Scientist: The target is a DUF4166 domain-containing protein from Xanthomonadaceae: MASIPVSATAIEPTVFQQVLRAPFFNLPDTLRALHSIRGRGEYAGRVTVERGTNPLARLFAAVAGLPPAMADAPLRVGFATDAKGETWRRDFGGHPMASRLKCRKGLLIERLGPVQFRFLLHTADGAIYWNVAGVRLLGLLPLPVALFGRVQCREREHAGRYEFRVEAALPLAGPVIRYEGWLLPGDAAR

The starting minibinder is: SKAKKLIKLLKKIFKEYKEFLKKYEEEYGSSSDAIHEGKFKFFDKLFEDENEEKYEKIIKEILE

Backbone model:
Amino acid sequence: MASIPVSATAIEPTVFQQVLRAPFFNLPDTLRALHSIRGRGEYAGRVTVERGTNPLARLFAAVAGLPPAMADAPLRVGFATDAKGETWRRDFGGHPMASRLKCRKGLLIERLGPVQFRFLLHTADGAIYWNVAGVRLLGLLPLPVALFGRVQCREREHAGRYEFRVEAALPLAGPVIRYEGWLLPGDAAR
Amino acid sequence: SKAKKLIKLLKKIFKEYKEFLKKYEEEYGSSSDAIHEGKFKFFDKLFEDENEEKYEKIIKEILE
């Protein structure tokens, strides 16, 4: 036993396991499977994206690299896990959107281009909810959290599929983006 | 003075961003995928824990 370096490498929790801890293990199989990927994994499905029209909302979406409006478009997500966390490479109907995710002090950190989101995650009724706890621009400038009170993200299992819904709006500028859809494990059927 | 230091830091970061993307495009091409991947990699490196701690310290000293 002592000759086995168990503490060094063998059982490293994934980002979502680190953030959610014990509640993670009560999630439905679909959510646990997606958030337990080690190494590489691919999921595919469909997504509908709606965009706001206010110029400030459009600027924020452009800075964060958010996808344009699209109806029932193909969605692909590549997951890669390494020592620094996870990389999610989303492809919304040909529009790539990549982010780096990690756990820091119990928060889920997601970096989309120059924007860093800090989320508190909680579970309810078998779903995962994301609440904004902080936002930074360029890793430098903290933005008031109150500006992001209308950001809602939910993940759940429905009909055997990973379902997601993301809504974001800014005060005065209004809606930035809304997207929803589903994923299944990708073309592993080959 | 403090604002001057912040502006100088931002200008340095922007210059590094442009240089990085130019080199990335030369190596990997100018397709949409290559451009997006280059931007992702720049910010992934910029936000490494060591750099993040460094920049947080600098910003604290500037904004106090």

Colleague: All structures and outcomes here are computed, and none has been checked by experiment.

Scientist: The first design makes F43Y and F47Y in binder helix 2. F43 packs against target G113 and P114, and F47 against R111, P114, L138 and G139. What happens?

Colleague: Predicted binding is much stronger, and this becomes the template. Y43 adds contact with target R111, while Y47 hydrogen-bonds to the backbone of P114, L138 and G139. Tyrosine probably suits these loops because it keeps the ring and adds a hydroxyl, though the substitutions share the credit.

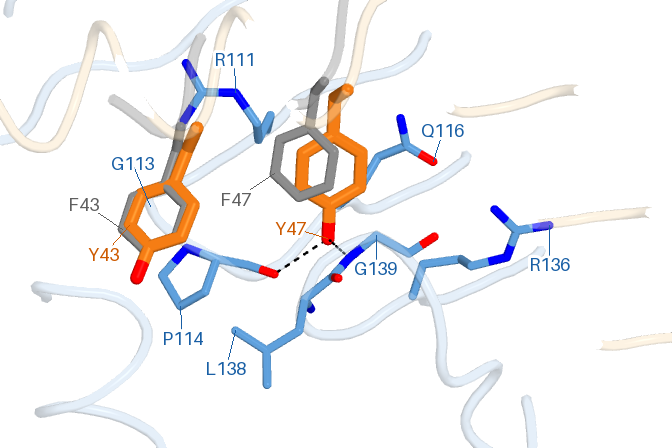
F43Y and F47Y near target R111, P114 and G139, with old side chains gray, new ones orange and target residues blue. These views use one predicted model apiece and draw its polar contacts as dashes; the text counts only contacts that most of the models share.

Scientist: What about L6F with Y43L? L6, in helix 1, touches target L141, and Y43 lies against R111, G113 and P114.

Colleague: That scores far below the template. F6 finds no stable contact, and L43 loses target P114. A ring may cover that proline better than leucine does, but either substitution could be responsible.

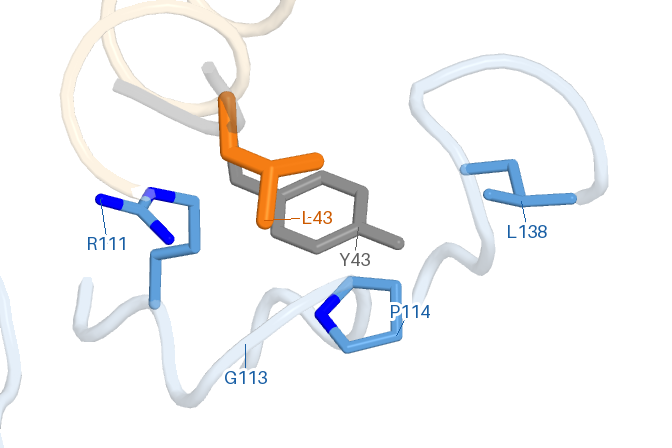
Y43L with target R111, G113 and P114.

Scientist: And I13L with F40L? I13 touches target L140, while F40 lies across the strand residues T87, A98, S99 and R100.

Colleague: Predicted affinity decreases sharply. L13 still meets target L140, but L40 leaves the strands and only grazes G113. Leucine seems too small to span that surface.

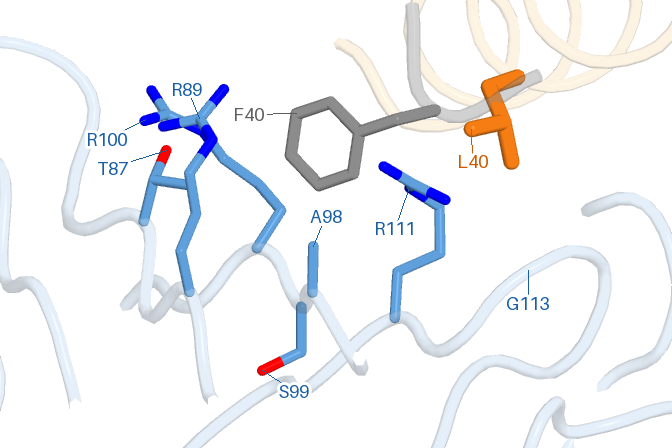
F40L with target T87, A98, S99 and G113.

Scientist: Next come H36Y and Y55N. H36, in helix 2, rests on target P96, and Y55, in helix 3, on G139 and L140.

Colleague: This design is superior by the score and becomes the template. Y36 keeps target P96, adds A98 and hydrogen-bonds to its backbone, while N55 touches only L140. Tyrosine's longer reach at 36 is a plausible explanation, although it is not tested alone.

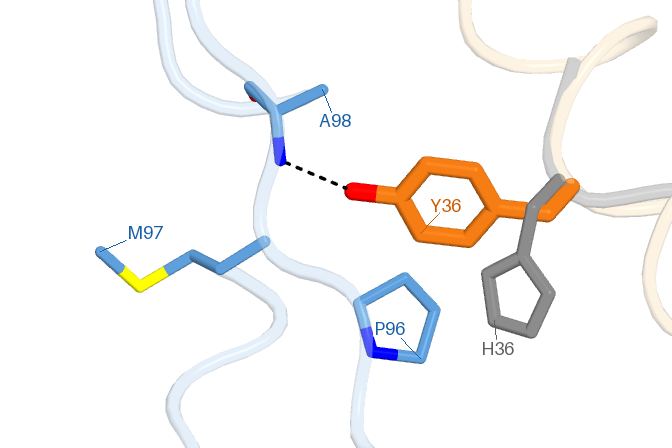
H36Y with target P96, M97 and A98.

Scientist: How do F40Y and L63M fare? F40 covers target T87, A98 and S99, and L63, near the binder's end, touches P142.

Colleague: Predicted binding is essentially unchanged, so the template stays. Y40 hydrogen-bonds to target T87 and packs against A98, but M63 has no lasting contact, and binder D44 loses its salt bridge to R100. Gains and losses may cancel.

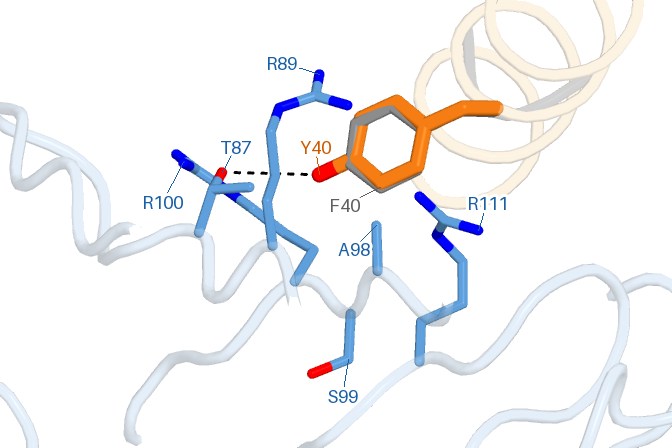
F40Y with target T87, A98, S99 and R100.

Scientist: Take Y36F and E37D. Y36 has its packing and backbone bond at target A98, and E37 forms a salt bridge with R89.

Colleague: The pair is expected to reduce affinity greatly. No reliable binding pose emerges, so there are no new contacts to interpret. Removing a hydroxyl and shortening an acid could weaken neighboring attachments together, but that is conjecture.

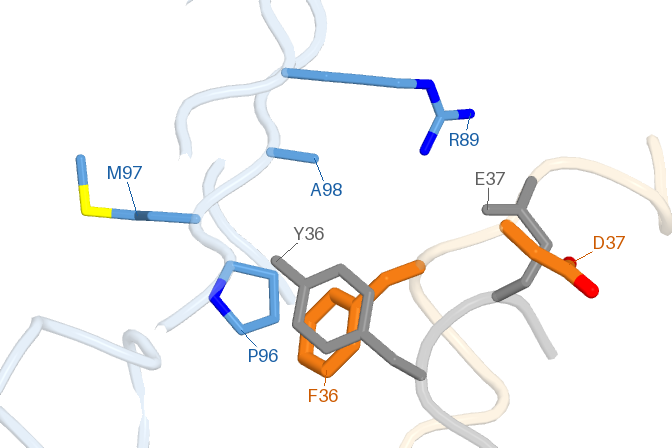
Y36F and E37D, laid onto the template's pose, with target R89, P96 and A98.

Scientist: Suppose Y36M comes with I59Y. Y36 sits on target P96 and A98, and I59, in helix 3, on L140 and P142.

Colleague: It scores about level with the template and is not kept. M36 retains only target P96, while Y59 packs against L141 and P142. The bond to A98 therefore looks dispensable, at least when other contacts appear, such as binder L6 on L140.

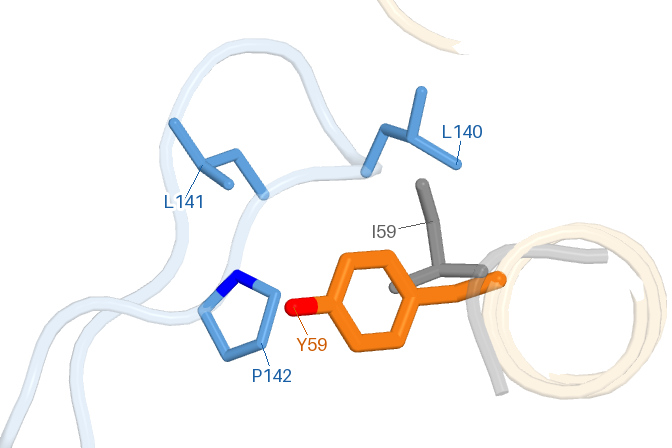
I59Y with target L140, L141 and P142.

Scientist: What of F40M and D49Y? F40 spans target T87, A98 and S99, and D49, in helix 3, pairs with K102.

Colleague: Predicted binding is far weaker. M40 loses target T87, and Y49 gives up the salt bridge without finding another partner. Both could matter, and the result fits a preference for a ring at 40.

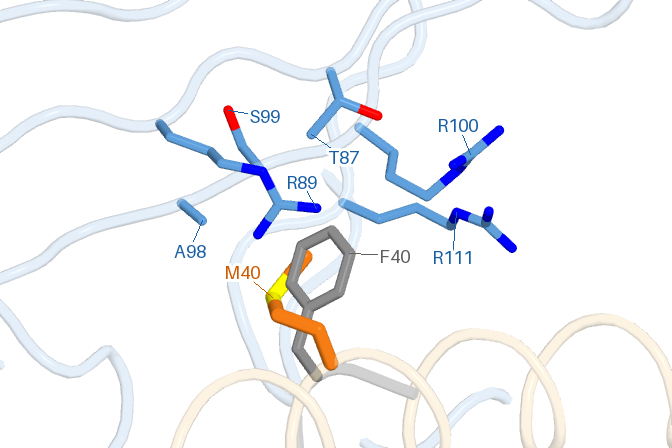
F40M with target T87, A98 and S99.

Scientist: Then L46I and E52W? L46, in helix 2, touches target L138. E52, in helix 3, forms salt bridges with K102, R104 and R118 and hydrogen-bonds to Q116.

Colleague: The design is markedly inferior by the score. I46 hardly reaches target L138, and W52 lies against R104 and Q116 without the salt bridges. Tryptophan's bulk may fit this basic patch poorly, or branching near the backbone at 46 may spoil the packing.

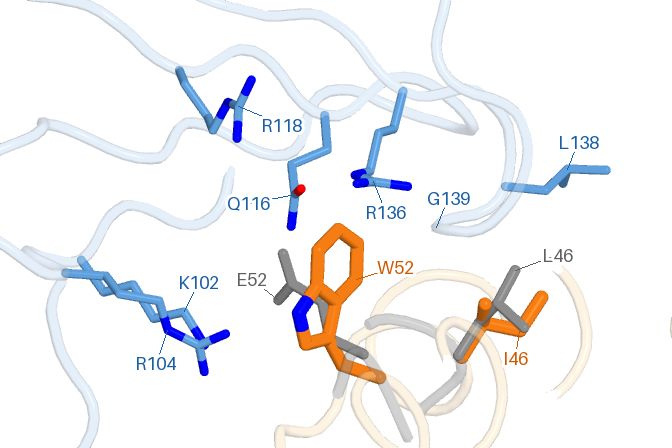
E52W and L46I with target K102, R104, Q116, R118 and L138.

Scientist: Consider L9A and I59L. L9, in helix 1, touches target L140, and I59 touches L140 and P142.

Colleague: Predicted affinity increases, making this the template. A9 only brushes target L140 and L59 keeps just P142, but binder L6 now reaches L140, and L10 meets both L138 and L140. The new side chains' own contacts don't explain the gain. Perhaps less bulk lets their neighbors settle around the target's leucines.

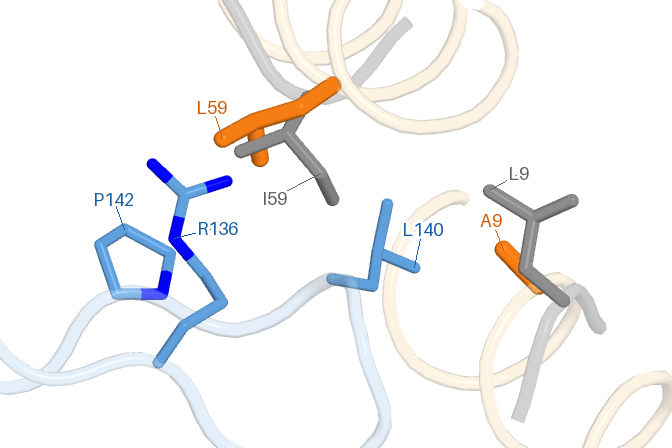
I59L and L9A with target L140 and P142.

Scientist: What follows from Y47F and E52K? Y47 hydrogen-bonds to the backbone of target P114, R136, L138 and G139, and E52 pairs with K102 and R118.

Colleague: It scores well below the template, and the binder shifts position. F47 still packs against the target loops but loses those hydrogen bonds, and K52 merely skims L140. The missing hydroxyl and a positive charge facing a basic patch are both likely liabilities.

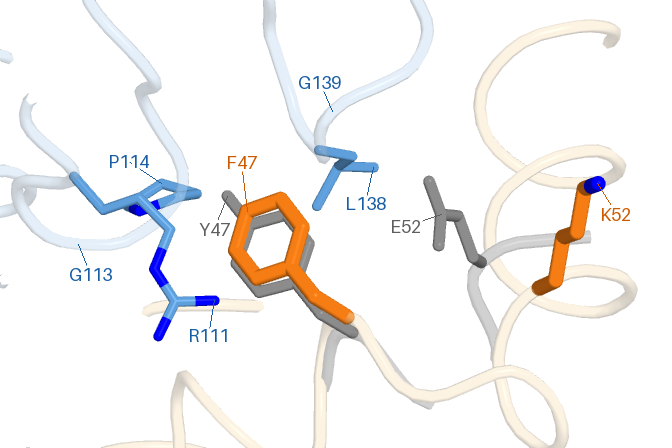
Y47F and E52K, with the old binder laid onto the new pose, near target R111, P114, L138 and G139.

Scientist: How about I13M and Y36D? I13 packs against target L138 and L140, and Y36 against P96 and A98.

Colleague: A large decrease in affinity is predicted. M13 keeps only target L138, and D36 makes no consistent contact. Since methionine at 36 is tolerated in another pairing, aspartate may be too short and polar for P96, though M13 could contribute.

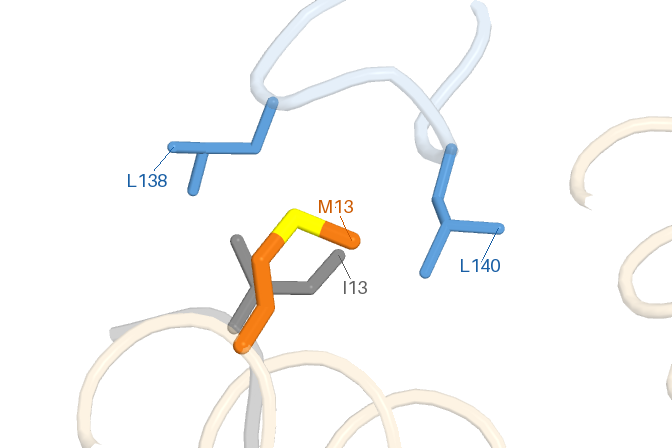
I13M with target L138 and L140.

Scientist: And A34V with E52L? A34, in helix 2, has no regular target contact, while E52 engages K102, R118 and Q116.

Colleague: Predicted affinity holds about steady, and the template remains. V34 stays clear of the target, and L52 trades the polar contacts for packing on G139. So the acid at 52 appears replaceable, perhaps because leucine offers some packing without tryptophan's bulk or lysine's charge.

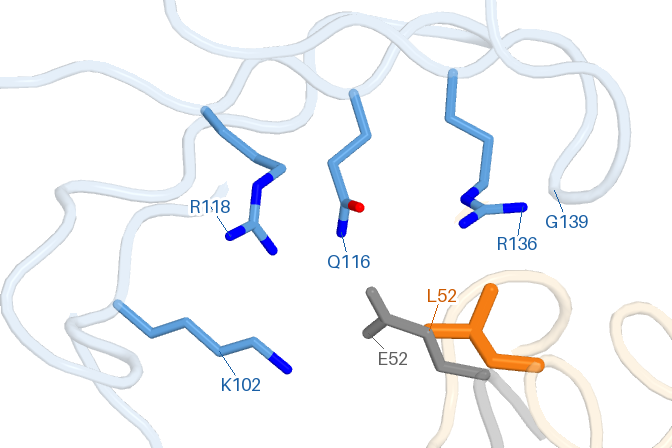
E52L with target K102, Q116, R118 and G139.

Scientist: What if E52K accompanies D44T? D44, in helix 2, forms salt bridges with target R100 and R111, and E52 with K102 and R118.

Colleague: That is far inferior by the score, with no dependable pose to inspect. Removing one acid and reversing another probably spoils the match to the target's positive surface, though their separate effects are unknown.

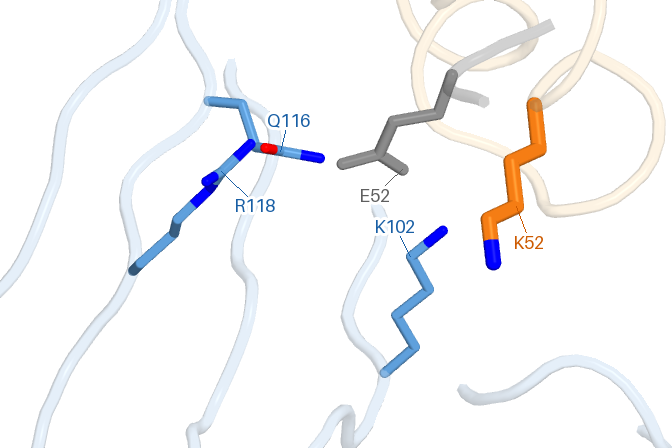
E52K, laid onto the template's pose, with target K102, Q116 and R118.

Scientist: Now L6F and L46F. L6 touches target L140 and L141, and L46 touches L138 and G139.

Colleague: Predicted binding weakens considerably. F6 keeps only target L141, F46 keeps only L138, and binder L10 loses L138 and L140. Larger rings may disrupt the fit around this loop. Both designs containing F6 fare poorly, but neither isolates it.

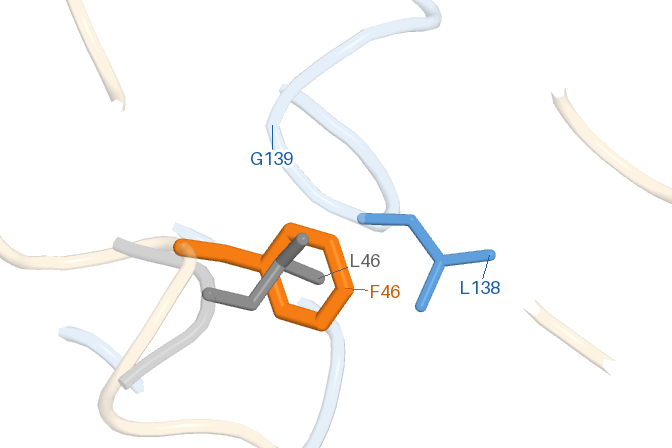
L46F with target L138 and G139.

Scientist: What do L10M and N55H do? L10 packs against target L138, L140 and L141, while N55 makes only glancing contact with G139 and L140.

Colleague: The design scores about the same as the template and is not adopted. M10 preserves the leucine contacts, and H55 hydrogen-bonds to the backbone of target G139. Binder E52 loses its salt bridge to R118, which may offset that bond.

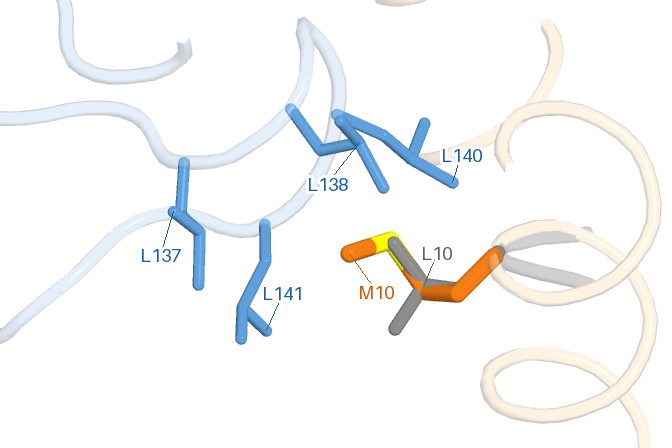
L10M with target L138, L140 and L141.

Scientist: Which design is best overall?

Colleague: The template carrying L9A, H36Y, F43Y, F47Y, Y55N and I59L. Its modelled interface is confident, and its predicted binding is far stronger than the starting design's: SKAKKLIKALKKIFKEYKEFLKKYEEEYGSSSDAIYEGKFKFYDKLYEDENEEKNEKILKEILE

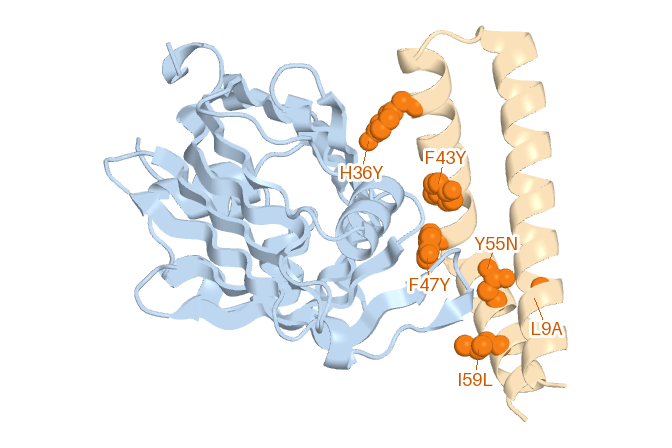
The final complex, with the target pale blue, the binder pale orange and side chains that differ from the start as orange spheres.

Scientist: So what does this target want from a binder?

Colleague: Because the substitutions come in pairs, each preference is an inference. The predictions favor aromatic side chains along binder helix 2: tyrosine at 36 by target P96 and A98, phenylalanine or tyrosine at 40 across the strands, and tyrosines at 43 and 47, with Y47 bonding to loop backbones.

They favor aliphatic side chains at binder positions 6, 10, 13, 46 and 59 around the target's L138 to P142 stretch, with room for alanine at 9. Binder acids at 37, 44, 49, 52 and 56 complement the target's lysines and arginines, although leucine is tolerated at 52.

The predictions argue against lysine or tryptophan at 52, aspartate at 36, leucine or methionine at 40, phenylalanine at 6 or 46, and removing the hydroxyl at 47.